Interface edits in a nanobody against a sigma-70 region 2 domain

The binder covers a largely helical surface, where leucine, alanine and methionine side chains lie among charged and polar ones. This surface belongs to the target, an RNA polymerase sigma-70 region 2 domain-containing protein from unclassified Gemmatimonadota. All structures and outcomes here are computed predictions, untested by experiment.

Target sequence, possibly one domain of the protein: MIERLVQHDSTALVELERRHRGSLYAQAYGILMDSNLAERVVRDVFAQLWYAAARFVGSSTPLRSLRAMATELARAELALRDVRMPRR

Starting binder, a 116-residue nanobody: EVQLVESGGGLVQAGGSLRLSCAASGSLLNVLVMGWYRQAPGKQRVVVASILTTGRTGYSNSVKGRFTISRDNAKNTVYLQMNSLKPEDTAVYYCWLRLFGGVEYWGQGTQVTVSS

In silico complex, binder last:
């Protein structure tokens, strides 16, 4: 599957999204408590995977990597949304 | 290993503009976020602006509307356009990035001085 992404086979991306979208959404939502941001995180995980698929070649556990990316993106989104950036 | 090279700082009069650039040396496929911090004399280093790998941006309230962060994905370069500069913007400006996995890199800083 990952080798197909490196060759820019978009059907591999669609299949990975179908398999993993639900669990990635649940993880992002647990951090963000915001459905729109959680959906954005899931889309961004797959965009990052598409862009940087080569770094996953040889991995037998792509879900672990996808979950790690979702967590880091969700925390980064929370930092932007965290309106400790002031009253508005 | 990544090195960050900043440029564009200098002396400018209030109301003026500057554009800071930060180029990341090396090949980066794993950037989570890039941004700018600043440290004014006697103050702690604080965030000014950040841009996620996805393109989403955030700004501190003191610069919102005046500063714009942008990124050239092909060059791994981040820019800070600073308009309507005020004396309170005087600081050393640091480029910063964080990779997926938590590794961070900092530039050495570039001085911005805004005279009244």
């Amino acid at each position: 599957m990952i080798e197909r992404l490196v060759q820019h086979d978009s059907t591999a991306l669609v299949e990975l999204e179908r398999r993993h979208r639900g669990s990635l959404y649940a993880q992002a939502y647990g951090i963000l408590m915001d459905s729109n941001l959680a959906e954005r995180v899931v889309r961004d995980v797959f965009a990052q995977l598409w862009y940087a698929a080569a770094r996953f070649v040889g991995s037998s556990t792509p879900l672990r990597s996808l979950r790690a990316m979702a967590t880091e993106l969700a925390r980064a989104e929370l930092a932007l949304r965290d309106v400790r950036m002031p009253r508005r | 290993e990544v090195q960050l090279v900043e440029s564009g700082g200098g002396l400018v009069q209030a109301g003026g503009s500057l554009r800071l650039s930060c180029a990341a040396s090396g090949s980066l496929l794993n950037v989570l976020v890039m941004g700018w911090y600043r440290q004014a004399p006697g103050k702690q280093r604080v965030v000014v602006a950040s841009i996620l790998t996805t393109g989403r941006t955030g700004y501190s309230n003191s610069v919102k509307g005046r500063f714009t962060i942008s990124r050239d994905n092909a060059k791994n370069t981040v820019y800070l356009q600073m308009n309507s500069l005020k004396p309170e913007d005087t600081a050393v400006y640091y480029c910063w990035l964080r990779l997926f996995g938590g590794v961070e890199y900092w530039g050495q800083g570039t001085q911005v001085t805004v005279s009244s």

Numbering is sequential along each chain, with no antibody scheme applied. Every edit is in the binder, and each mutant is made from and compared with the parent, the best design so far.

The first mutant pairs R56→L with G58→I in CDR2. R56 forms a salt bridge with target E77 and lies against the like-charged R40, while G58 grazes target L80. Predicted engagement is greatly reduced relative to the parent. No reliable pose emerges, but leucine plausibly suits these charged neighbours poorly, and isoleucine may not fit where glycine sits.

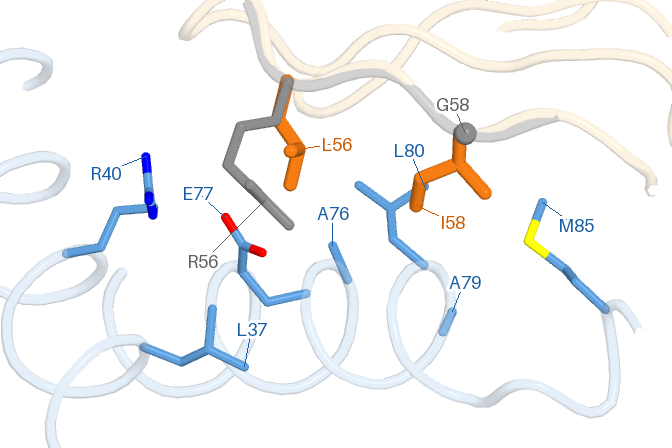
R56→L and G58→I laid onto the parent's pose near target R40, E77 and L80, with old side chains gray, new ones orange and target residues blue. Dashes in these pictures mark polar contacts in a single prediction; the text counts only contacts that most of the models share.

L32→F alters a CDR1 leucine resting on target E72, L73 and A76, and T54→V alters a CDR2 threonine against target D44. Together they yield a far looser predicted binder. Its placement is uncertain; the ring may crowd the helix, or valine may leave an acidic neighbour without a polar partner.

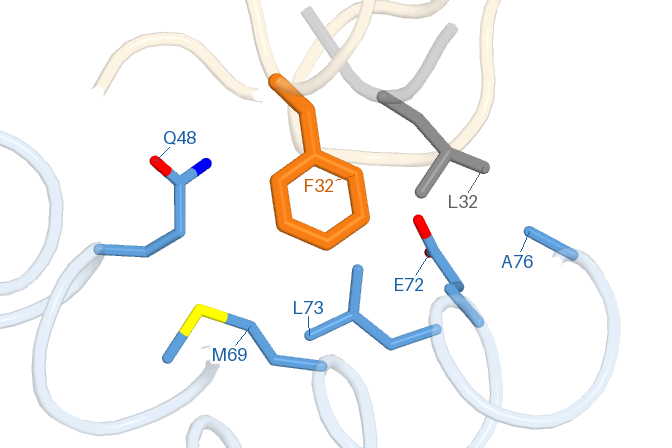
L32→F beside target E72, L73 and A76.

Here L29→F and R56→Y are examined. In CDR1, the backbone of L29 hydrogen-bonds to target Q48, and in CDR2, R56 meets target R40 and E77. Modelled binding is sharply diminished. The new contacts are unresolved, though either aromatic ring could be too bulky for its site.

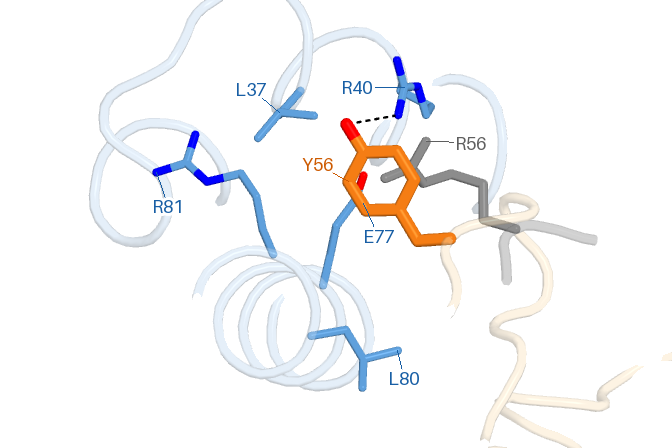
R56→Y among target L37, R40, E77 and L80.

L29→F returns with L32→I, changing the residues that meet target Q48 and target E72, L73 and A76, respectively. With these edits, the binder is expected to bind much less tightly. It has no dependable pose. Suspicion falls on the recurring phenylalanine, but isoleucine branches closer to the backbone than leucine and could also disturb packing.

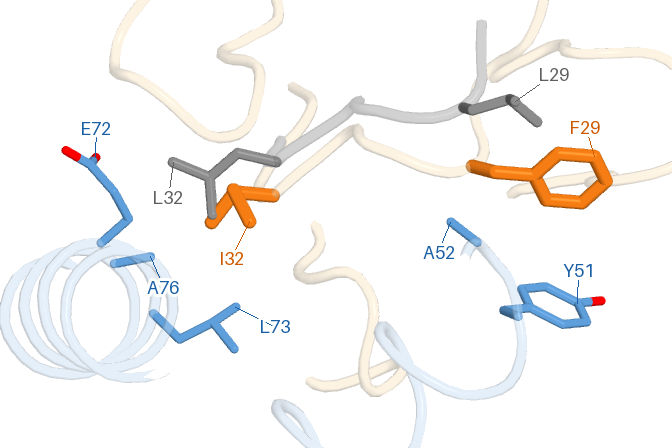
L29→F and L32→I with target Y51, A52, E72 and L73.

The next mutant combines R56→Q, beside target R40 and E77, with F100→Y in CDR3, where phenylalanine nestles against target Q48, M69, E72 and L73. It is dropped, with far worse predicted binding. No settled pose separates the edits, although burying a tyrosine hydroxyl without a partner could be costly.

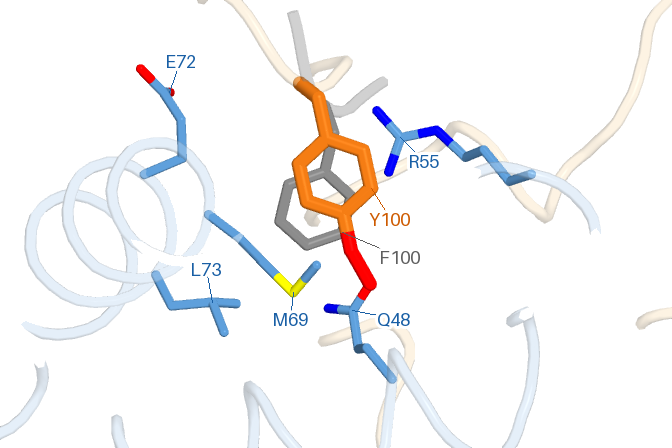
F100→Y amid target Q48, M69, E72 and L73.

L99→I and F100→P change adjacent CDR3 residues, one only brushing target E72, the other seated against target M69, L73 and their neighbours. Computed engagement falls far below the parent's. The arrangement is uncertain, but proline is the likelier cause, since it removes the ring and constrains the loop's backbone.

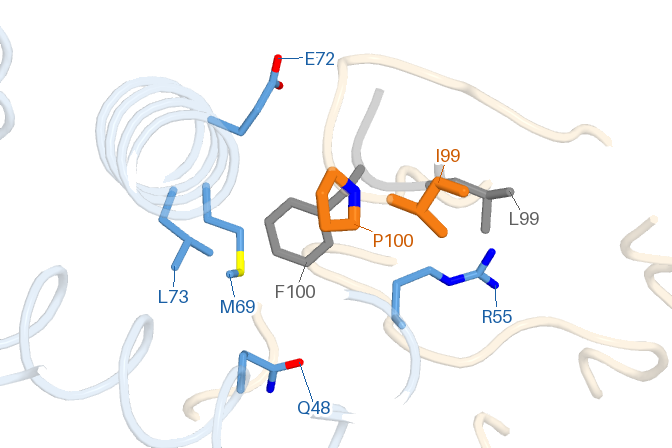
L99→I and F100→P near target M69, E72 and L73.

N30→S shortens a CDR1 residue that hydrogen-bonds to and leans on target R55, while F100→R replaces the ring against target M69 and L73. The pair yields a much looser binder in the prediction. No trustworthy complex results. Despite target E72 nearby, a charged side chain may suit this partly hydrophobic patch poorly.

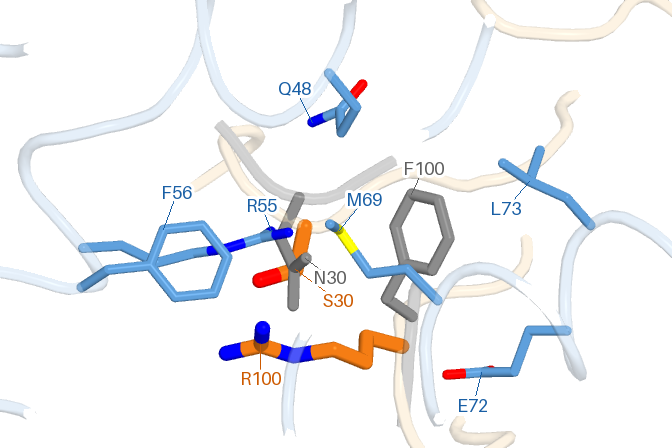
N30→S and F100→R laid onto the parent's pose by target R55, M69, E72 and L73.

L32→Y and F100→W enlarge two residues that both rest on target E72 and L73. Predicted binding is greatly diminished. New contacts cannot be assigned, but two larger side chains may overfill the space along the same stretch of helix.

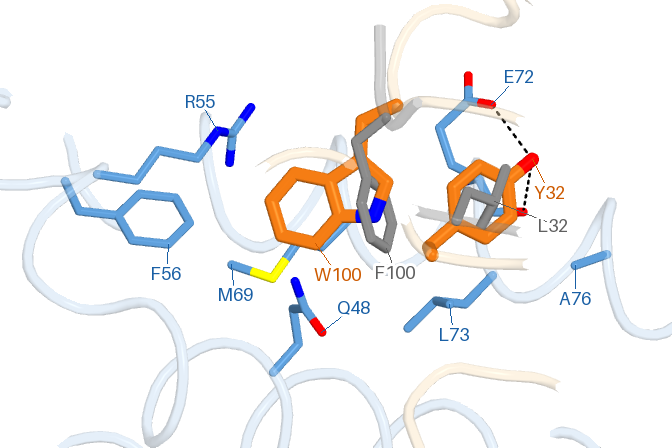
L32→Y and F100→W with target M69, E72, L73 and A76.

L52→N changes a CDR2 leucine lying on target A76, E77 and L80, and G101→R a CDR3 glycine whose backbone hydrogen-bonds to target E72. With both, the binder is expected to hold the target far more weakly. The pose is undetermined; lost hydrophobic packing or reduced loop freedom could be responsible.

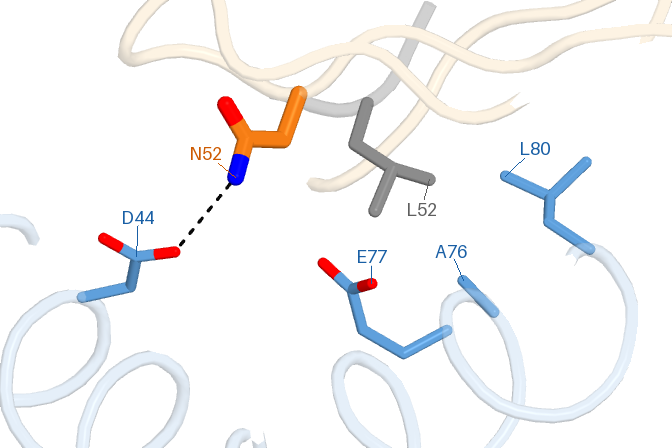
L52→N beside target A76, E77 and L80.

T53→S and R56→S both fall in CDR2, where T53 hydrogen-bonds to target Q48 and R56 pairs with target E77 close to R40. This mutant is predicted to bind better and becomes the parent, carrying both edits forward. S53 now hydrogen-bonds to target D44, S56 to target R40 and E77, and the binder's unchanged T54 to target E77. Serine at 56 probably relieves repulsion between the arginines while bonding to both charges. Leucine, tyrosine and glutamine also remove the charge, so being both small and polar may matter, although no mutant isolates this position.

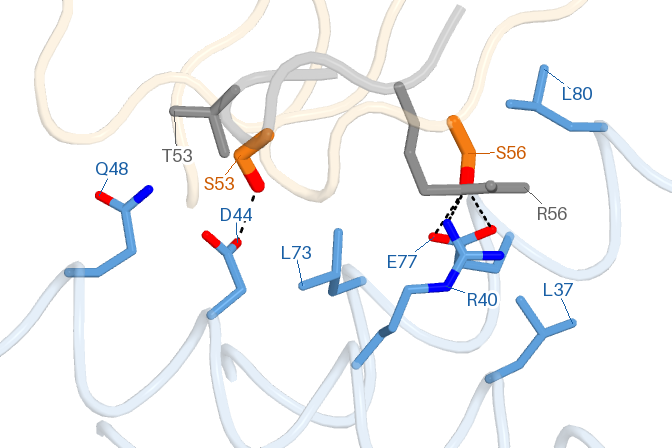
T53→S and R56→S with target R40, D44, Q48 and E77.

N30→G removes a side chain that rests on target R55 in this parent, and V103→A trims a CDR3 residue with no persistent target contact. Predicted engagement is comparable to the parent's, and neither edit is kept. G30 only skims target Q48, A52 and R55, and A103 still lacks a steady contact, suggesting that neither original side chain contributes much.

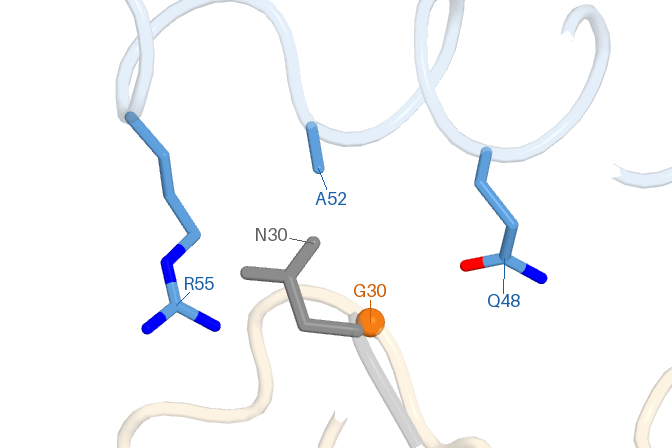
N30→G near target Q48, A52 and R55.

L52→F and F100→Y alter the leucine against target L73, A76, E77 and L80 and the ring against target Q48, M69, E72 and L73. They yield a far looser modelled binder, with no reliable placement. Both mutants containing Y100 thus fare badly, which fits a dislike of the hydroxyl, though crowding by F52 could suffice here.

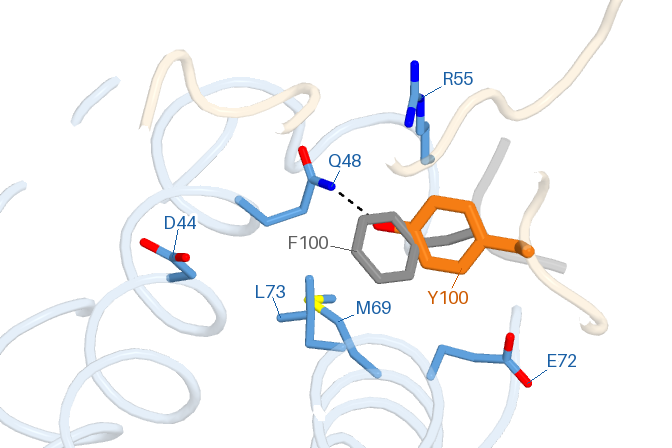
F100→Y with target Q48, M69, E72 and L73.

Here L52→F is examined with T57→Y in CDR2. L52 lies along the target helix from L73 to L80, whereas T57 scarcely reaches target L80. Computed binding is severely diminished. The pose is unresolved, but the results with phenylalanine and asparagine together hint that position 52 needs both leucine's size and its hydrophobicity.

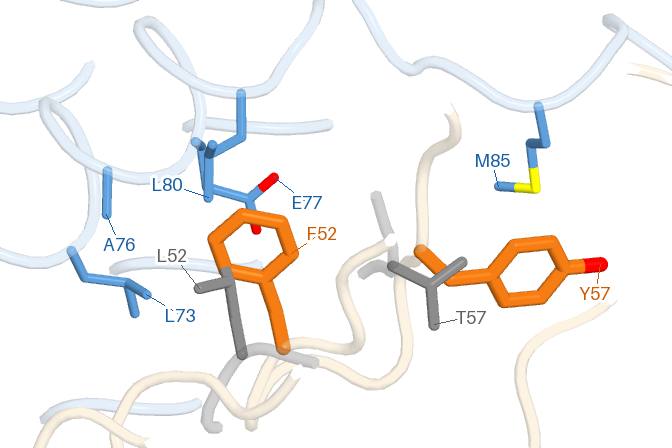
L52→F and T57→Y near target L73, A76, E77 and L80.

S50→N and S53→N enlarge two CDR2 serines, the former just touching target L80 and the latter hydrogen-bonded to target D44. With these edits, the binder is expected to bind far less tightly. N50 still grazes target L80, but N53 loses the hydrogen bond and merely brushes target D44 and Q48. Position 53 may need a short hydroxyl side chain, since both threonine and serine find a partner there.

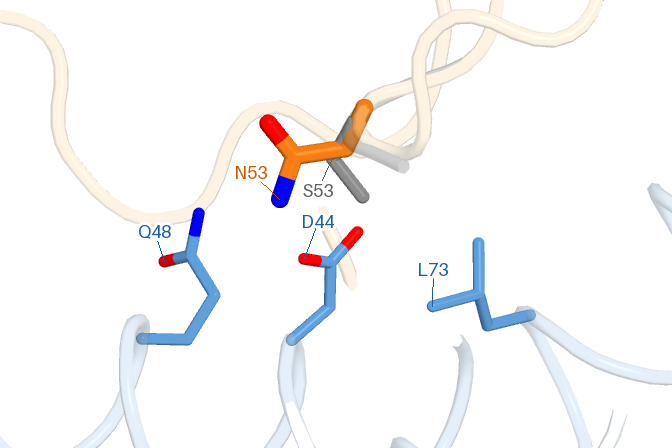
S53→N beside target D44, Q48 and L73.

N30→L replaces the asparagine resting on target R55, and L99→K a leucine with no lasting target contact in this parent. Predicted binding is better, and the mutant is kept as the new parent. L30 lies against target A52 as well as R55. Elsewhere, binder S27 gains a hydrogen bond to target R55, the backbone of binder V31 gains one to target Q48, and binder T54 settles against target E77. Leucine may seat CDR1 more snugly through nonpolar contact with alanine and the arginine's stem. K99 sits near the like-charged target R55, so its contacts do not explain the gain.

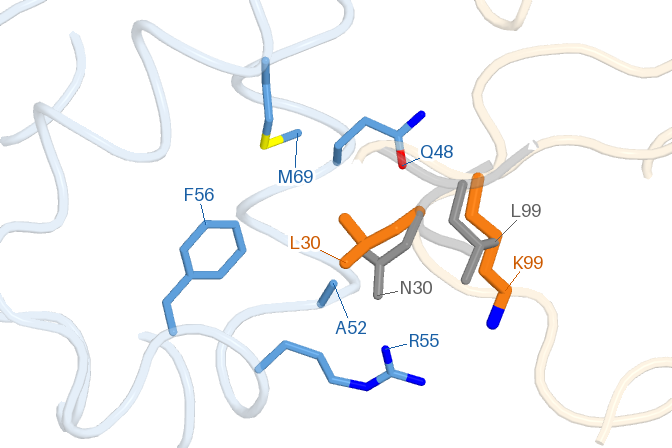
N30→L and L99→K with target Q48, A52 and R55.

S27→A removes the CDR1 hydroxyl bonded to target R55. It comes with T54→K, where threonine fits against target D44, L73 and E77 and hydrogen-bonds to E77 and, through its backbone, to target R40. Predicted engagement is greatly reduced, and the parent stands. A27 makes no steady contact, K54 lies on target R40 near the like-charged R43, and binder L29 loses its contact with target Y51. Lysine is probably too long for the threonine's niche and repelled by the arginines, though the lost serine bond may also count.

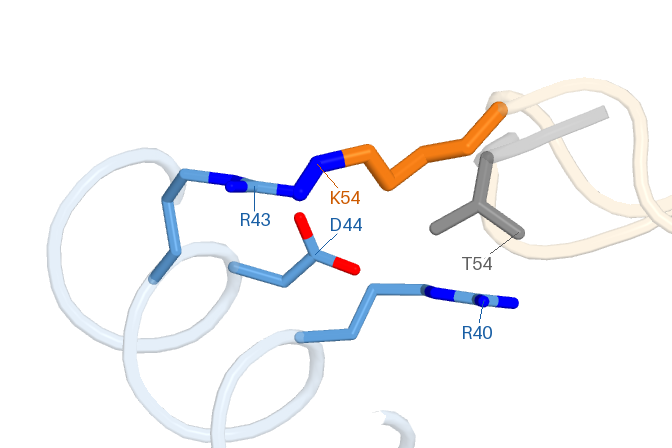
T54→K near target R40, R43 and D44, with the parent laid onto the mutant's pose.

The best design overall carries N30→L, T53→S, R56→S and L99→K. It is predicted to bind far better than the starting binder, with a confidently modelled interface.

Final sequence: EVQLVESGGGLVQAGGSLRLSCAASGSLLLVLVMGWYRQAPGKQRVVVASILSTGSTGYSNSVKGRFTISRDNAKNTVYLQMNSLKPEDTAVYYCWLRKFGGVEYWGQGTQVTVSS

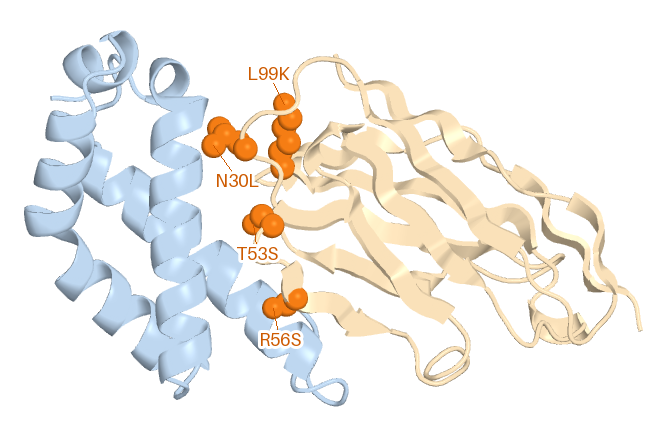
The whole final complex, with the target pale blue, the binder pale orange and side chains that differ from the start as orange spheres.

The predictions favor a binder that meets the target's charged R40, D44 and E77 with short hydroxyl side chains, namely S53, T54 and S56. Along the target helix from M69 to L80, they favor keeping the hydrophobic binder residues L32, L52 and F100, with G101 supplying a backbone hydrogen bond to target E72. In CDR1, the preferred design sets L29 and L30 against target Y51, A52 and R55, while binder S27 and the V31 backbone bond to target R55 and Q48, respectively.

The predictions disfavor aromatic residues at binder positions 29, 32 and 52, any tested replacement of F100, the larger substitutes tried at 56, and loss of the hydroxyl at 53 or 54. Because every mutant carries two edits, these preferences for single positions remain inferences.